Mutating a nanobody against an HNH domain-containing protein

The target is an HNH domain-containing protein from a Crocinitomicaceae bacterium: MKFCELCQREKKLTFHHLIPKKNHKIKYIKKRFSSIDLNTYGIMTCIDCHKMIHKLIPHKLLALEYNSKEKLINHPELEKFIIWVRLQTKKVK

The starting nanobody, numbered sequentially, is the first template: QVQLQESGGGLVQAGGSLKLSCTASGLTLNELLIGWFRQIARKKREFVASISDDGRDANYLDSVKGRFIISRDDAKNTLYLQMNSLKPEDTAVYYCAAIDKAVGGRLPIMPVYWGQGTQVTVSS

A model of the two together, with the target as the first chain:
């Protein structure tokens, strides 16, 4: 059993690419992340958190602005969602 | 009219323990989404722990799992945080904070009720 890296609930997890696959070939990404295997660069999240990331943040912004766990968790709308979900503790339907 | 009041902070040596209390008034714990937060100096407040209404499920900040235990006493309208194996990194002002369930139902909101905070200082 594993915990979501964003909300810390014990749930079935999915892999979130911190840099979406479609953006791996952008020059900035290739240069800045050249020493990292982008296919394994990600975090394990529950489906609710994973869907909310993509609802709130377009792929281009993920690649350019929210391309690490630290940056992602500081997105103001995502942070609000994560805290709200964590305070509920039971489950999200 | 919801008020939250924390107590139980203090100075403790690394490896020691403290138990924090948060007493709510105005609404019962069952009418609140309530949890513990902390503010490390010069950092944003961060979520620490929350507990379900029946007391059986808890959510913890990853760095405190296994060391901190949240609990509740509905008869006393009080939330607790047992902090064990304390580290200097745990030094912070600890707050309880809450959302009125009647208001915070469908859309995410940040907690609007905050206690005054209680200082926890862990020396090495």
């Amino acid at each position: 059993m594993k915990f979501c890296e964003l909300c810390q609930r014990e749930k079935k997890l999915t892999f979130h690419h911190l840099i979406p696959k479609k953006n791996h070939k952008i020059k900035y990404i290739k240069k800045r992340f050249s020493s990292i295997d982008l296919n394994t660069y990600g975090i394990m999240t529950c489906i609710d958190c994973h869907k909310m990331i993509h609802k709130l943040i377009p792929h281009k912004l993920l690649a350019l602005e929210y391309n690490s766990k630290e940056k992602l968790i500081n997105h103001p709308e995502l942070e609000k969602f994560i805290i709200w979900v964590r305070l509920q503790t039971k489950k999200v339907k | 009219q919801v008020q939250l009041q924390e107590s139980g902070g203090g100075l403790v040596q690394a490896g020691g323990s403290l138990k924090l209390s948060c007493t709510a008034s105005g609404l019962t714990l069952n009418e609140l989404l309530i949890g513990w937060f902390r503010q490390i100096a010069r950092k944003k407040r961060e979520f620490v722990a929350s507990i379900s209404d029946d007391g059986r499920d808890a959510n913890y900040l990853d760095s405190v799992k296994g060391r901190f235990i949240i609990s509740r006493d509905d008869a006393k309208n009080t939330l607790y945080l047992q902090m064990n194996s304390l580290k200097p990194e745990d030094t912070a002002v600890y707050y309880c904070a809450a959302i009125d369930k009647a208001v915070g139902g469908r859309l995410p909101i940040m907690p609007v009720y905050w206690g005054q905070g209680t200082q926890v200082t862990v020396s090495s």

All structures and outcomes here are computed predictions, not measurements.

Nanobody Ser50, in CDR2, hydrogen-bonds to the backbone of target Arg86 and packs against Leu87, while neighboring Ile51 grazes target Thr89. What does S50V/I51W do?

Prediction: The candidate ranks far worse, with no reliable pose. The lost hydroxyl or the added bulk could be responsible.

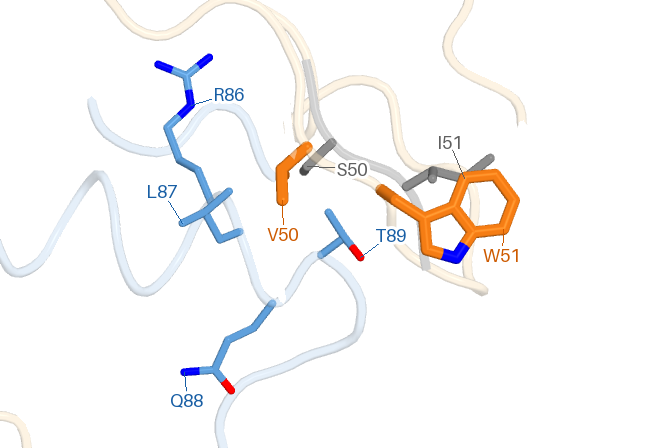
S50V/I51W on the template's pose near target Arg86 to Thr89, with old side chains gray, new ones orange and target residues blue. Only one of the repeated predictions is pictured each time, with dashes for its possible hydrogen bonds; the text goes by what most predictions agree on, which may be fewer bonds.

What if S50D alone replaces the serine that bonds to target Arg86?

Prediction: It underperforms badly in silico, and no convincing complex forms. In this pose, a carboxylate may be unable to replace a hydrogen-bond donor.

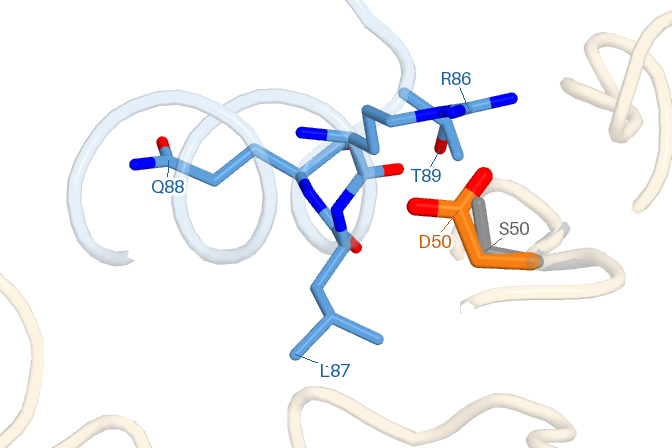
S50D on the template's pose, beside target Arg86 to Thr89.

In CDR3, Gly104 makes a backbone hydrogen bond to target Trp84, Leu107 brushes Trp84, and Met110 lies against target Lys80 and Ile83. How does G104P/L107I/M110I fare?

Prediction: It ranks about the same, and the template stays. The pose shifts and Ile107 meets target Met52 and Phe81, perhaps offsetting the lost contact at 104 and the sparse packing of Ile110.

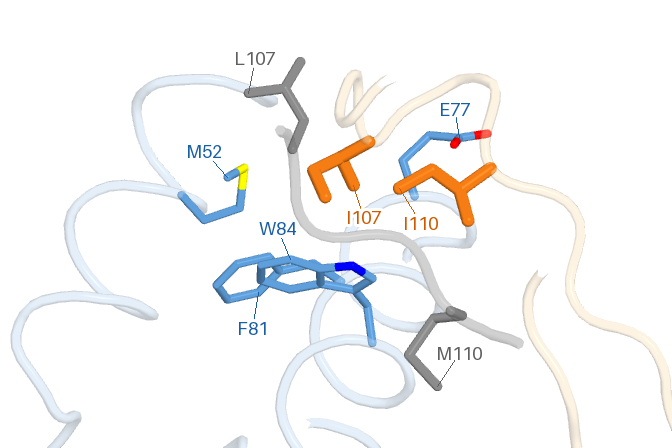
L107I/M110I near target Met52, Glu77, Phe81 and Trp84, with the template overlaid on the new pose.

Arg106 in CDR3 only skims target Trp84. Does R106K matter?

Prediction: The ranking is essentially unchanged. Lysine keeps the charge and the same marginal contact.

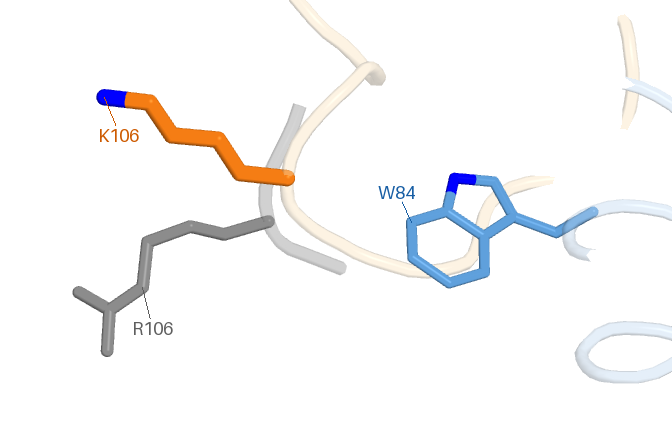
R106K beside target Trp84.

Leu33 in CDR1 rests on target Leu87 and Gln88, and Ser50 bonds to the target's Arg86 backbone. What follows from L33Y/S50A?

Prediction: The candidate ties with the template. Tyr33 covers the same residues, and Ala50 keeps Leu87 but loses the hydrogen bond, which therefore seems dispensable in this pairing.

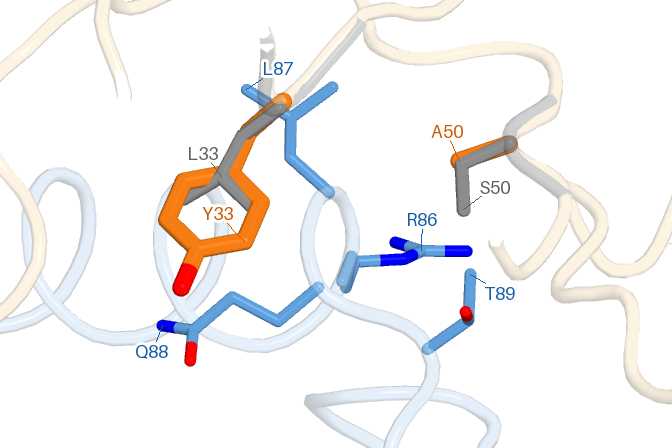
L33Y/S50A beside target Arg86 to Thr89.

Ser52 in CDR2 hardly reaches target Thr89. What comes of S52E?

Prediction: This is a better predicted binder and becomes the template. The longer glutamate packs against Thr89 and hydrogen-bonds to it. The pose also shifts: nanobody Lys44, Ile99 and Leu107 gain target Ile73, Trp84 and Leu56 respectively, while Asn59 leaves target Cys7 and Gln8. The benefit may come from either the bond or the repositioning.

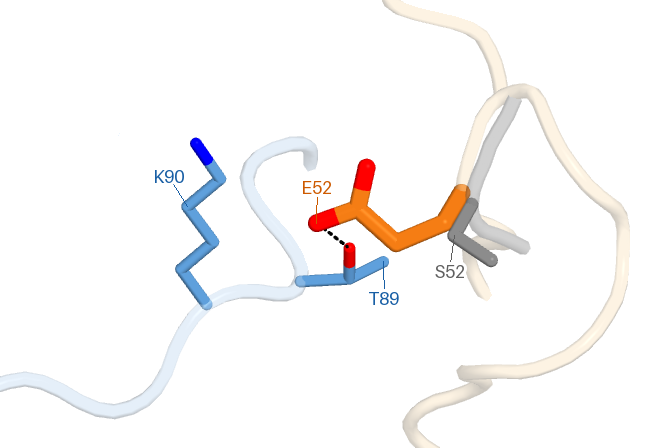
S52E near target Thr89 and Lys90, with the previous binder overlaid on the new pose.

Leu33 and CDR3's Ile99 both contact target Leu87, Ile99 also meets Trp84, and CDR2's Asp57 grazes target Thr89. How does L33V/D57E/I99T compare?

Prediction: It ranks much worse and has no dependable pose. Shrinking two hydrophobic side chains, and making one polar, plausibly leaves Leu87 poorly covered.

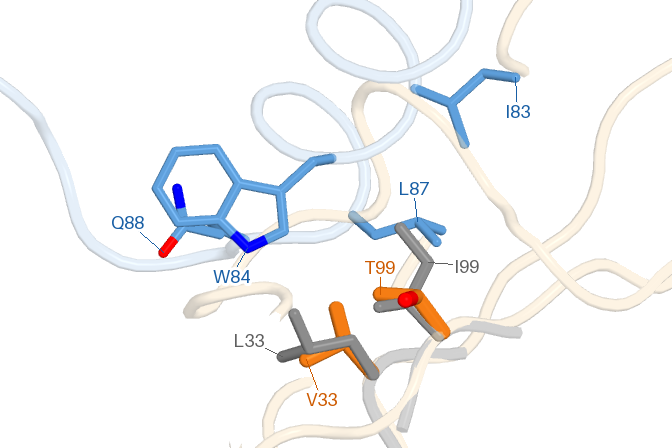
L33V/I99T on the template's pose, near target Ile83, Trp84, Leu87 and Gln88.

Ile99 sits against target Trp84 and Leu87, which are only brushed by CDR3's Gly105 and CDR1's Ile34 respectively. What about I34T/I99M/G105N?

Prediction: There is no clear change, so the template stands. Met99 stays hydrophobic and adds target Ile83, Asn105 packs against Trp84, and Thr34 remains peripheral. Nanobody Leu107 and Pro108 lose some packing, possibly cancelling the gains.

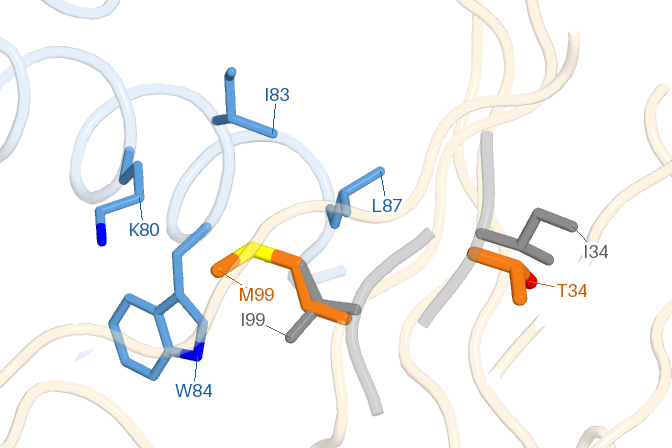
I34T/I99M near target Lys80, Ile83, Trp84 and Leu87.

Asp57 lies just within reach of target Thr89. What does D57E do alone?

Prediction: It ranks level with the template, and the contact stays faint. This suggests that L33V, I99T or both drove the failure of L33V/D57E/I99T.

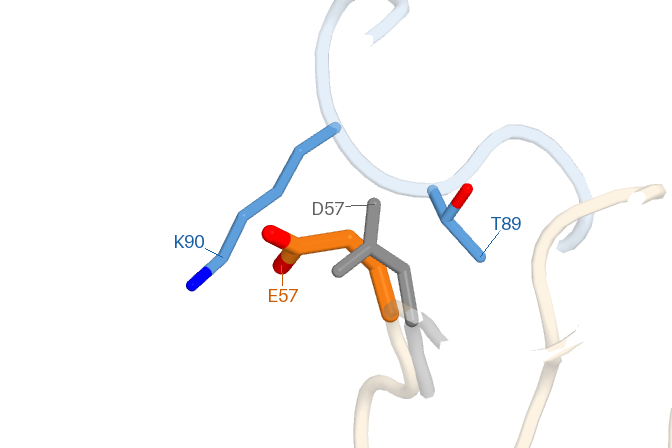
D57E near target Thr89 and Lys90.

Gly35 in CDR1 and Ala98 in CDR3 scarcely contact target Leu87, while Ser50 packs against it and bonds to target Arg86. How does G35V/S50L/A98W rank?

Prediction: Far worse, with no credible pose. Three larger side chains may crowd Leu87 or disturb the nanobody's fold, though none can be singled out.

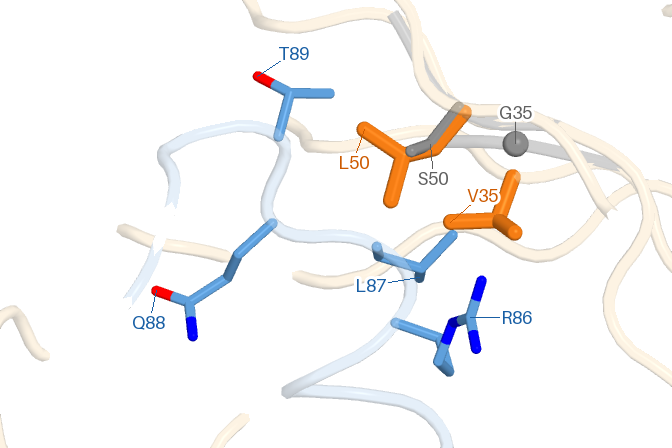
G35V/S50L on the template's pose, beside target Arg86 to Thr89.

Glu52 bonds to target Thr89, Gly105 skims target Trp84, and CDR3's Val112 contacts target Lys80 and Ile83. What is the effect of E52S/G105L/V112I?

Prediction: The candidate outperforms the template in silico and replaces it. Ser52 still packs against Thr89 without the bond, Ile112 keeps valine's partners, and Leu105 lies against target Phe81 and Trp84, as Leu107 leaves Phe81. Leucine on aromatic rings is an appealing explanation, but it is not tested alone. Glu52 is evidently not required here.

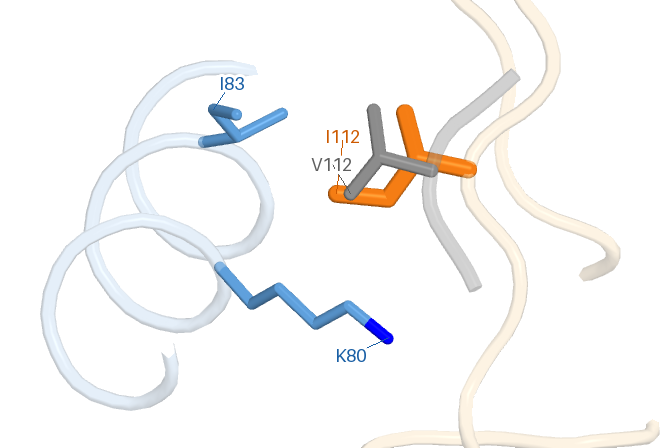
V112I beside target Lys80 and Ile83.

Asn30 in CDR1 has no lasting contact with the target. Does N30D change anything?

Prediction: It makes no real difference, probably because aspartate also stays clear of the target.

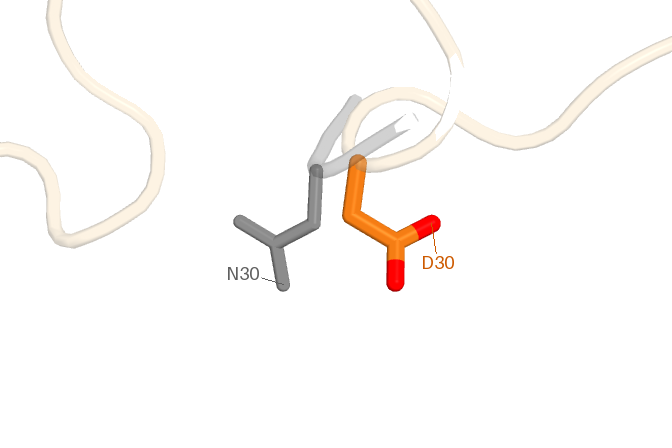
N30D, with no target residue close enough to draw.

Leu33 contacts target Leu87, Ile51 grazes target Thr89, and Leu107 nestles against target Leu56, Glu77 and Lys80. How does L33Y/I51H/L107Y fare?

Prediction: It is a much poorer predicted binder. Tyr33 adds target Gln88 and His51 remains marginal. Tyr107 keeps Leu56 but trades Glu77 and Lys80 for target Met52, while nanobody Pro108 and Met110 lose their backbone bonds to Lys80. Since L33Y was tolerated earlier, Tyr107 may be displacing the loop, or His51 unsettling CDR2.

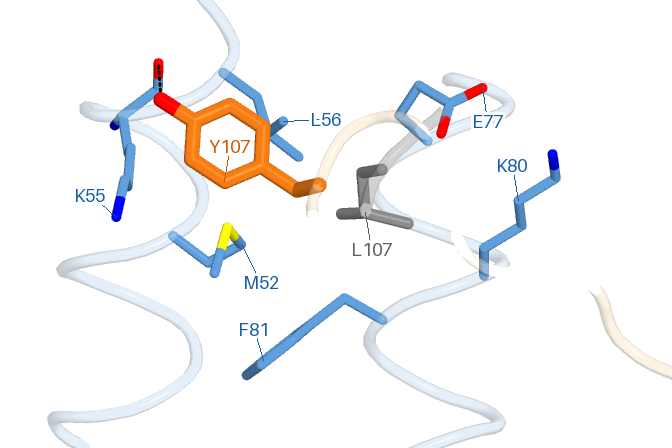
L107Y among target Met52, Lys55, Leu56, Glu77, Lys80 and Phe81.

What if only that leucine, on target Leu56, Glu77 and Lys80, is changed, by L107I?

Prediction: The two rank alike, and the template is kept. Ile107 packs against target Glu77 and Phe81, so either aliphatic shape appears acceptable.

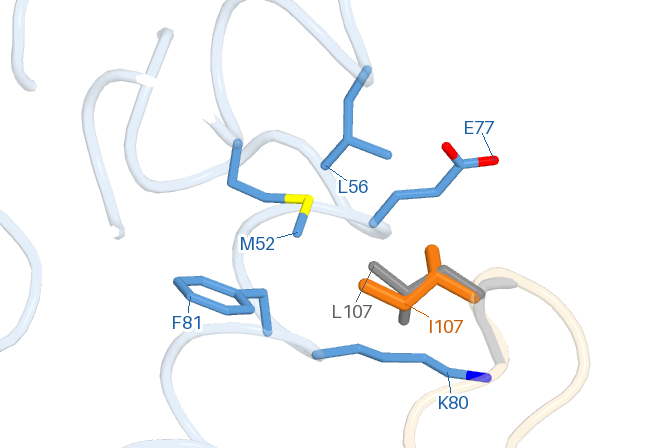
L107I among target Met52, Leu56, Glu77, Lys80 and Phe81.

In CDR3, Pro108 packs against target Glu77 and Met110 against target Lys80 and Trp84, and both make backbone hydrogen bonds to Lys80. What does P108A/M110A do?

Prediction: It underperforms in silico. Both alanines merely graze Lys80, and nanobody Leu107 loses target Leu56 and Glu77. The original side chains probably help hold the loop where its backbone can bond.

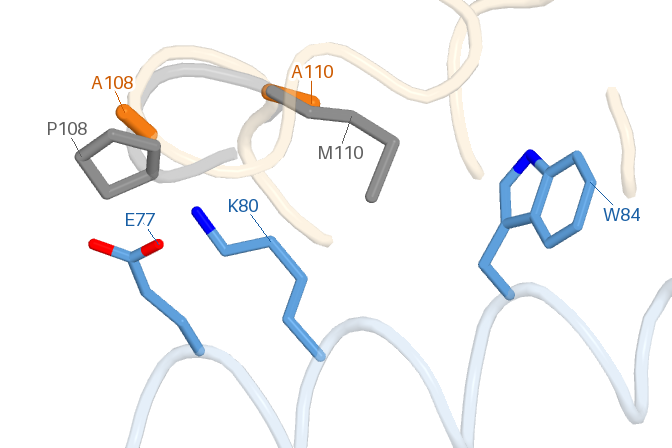
P108A/M110A near target Glu77, Lys80 and Trp84.

Ser50 still bonds to target Arg86 and touches Leu87, while CDR3's Pro111 now has no stable target contact. How does S50D/P111K compare?

Prediction: It ranks better and becomes the template. Asp50 keeps Leu87 and hydrogen-bonds to target Thr89 and the backbones of Gln88 and Thr89. Nanobody Leu33 and Ile51 gain target Lys91, and Ser52 gains Lys90, though Ile99 loses Leu87. Lys111 makes no lasting contact. S50D alone failed badly, so its fit seems to depend on G105L, V112I or P111K, and the contacts do not show which.

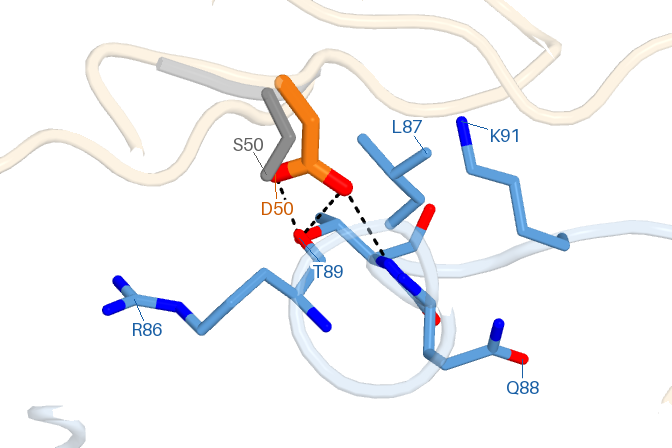
S50D beside target Arg86, Leu87, Gln88, Thr89 and Lys91.

This candidate, carrying S50D/G105L/P111K/V112I, is the best overall and ranks far above the start, with a confidently predicted interface: QVQLQESGGGLVQAGGSLKLSCTASGLTLNELLIGWFRQIARKKREFVADISDDGRDANYLDSVKGRFIISRDDAKNTLYLQMNSLKPEDTAVYYCAAIDKAVGLRLPIMKIYWGQGTQVTVSS

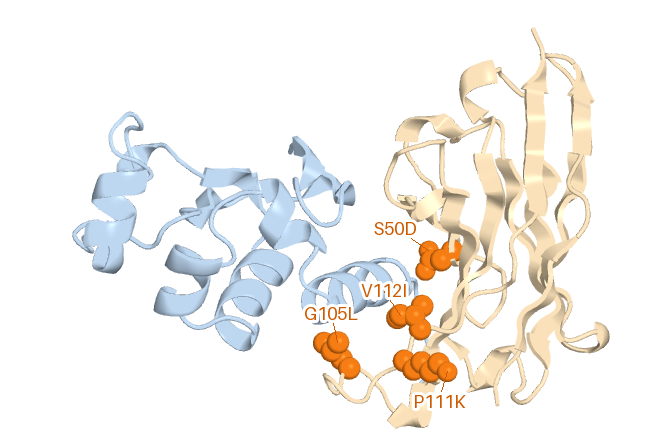
The final complex, with the target pale blue, the nanobody pale orange and its mutated side chains as orange spheres.

The predictions favor hydrophobic cover for the target's helical Lys80, Phe81, Ile83 and Trp84 and the adjoining Leu87. Nanobody Leu33, Ile99, Leu105, Ile112 and framework Phe37 and Trp114 supply it. They also favor leucine or isoleucine at 107, with Pro108 and Met110 bonding to Lys80 through their backbones.

The target's tail, Gln88 to Val92, takes polar partners from CDR2 in the final model: Asp50 and Asn59 bond to Thr89, Asp53 bonds to the backbone, and Asp57 forms a salt bridge with Lys90. Framework Lys44 pairs with target Glu79.

The predictions disfavor shrinking 33 and 99 together or cutting both 108 and 110 to alanine. Combinations with valine or leucine at 50, or an aromatic ring at 51 or 107, also fare poorly. Aspartate at 50 is favored only alongside the final CDR3.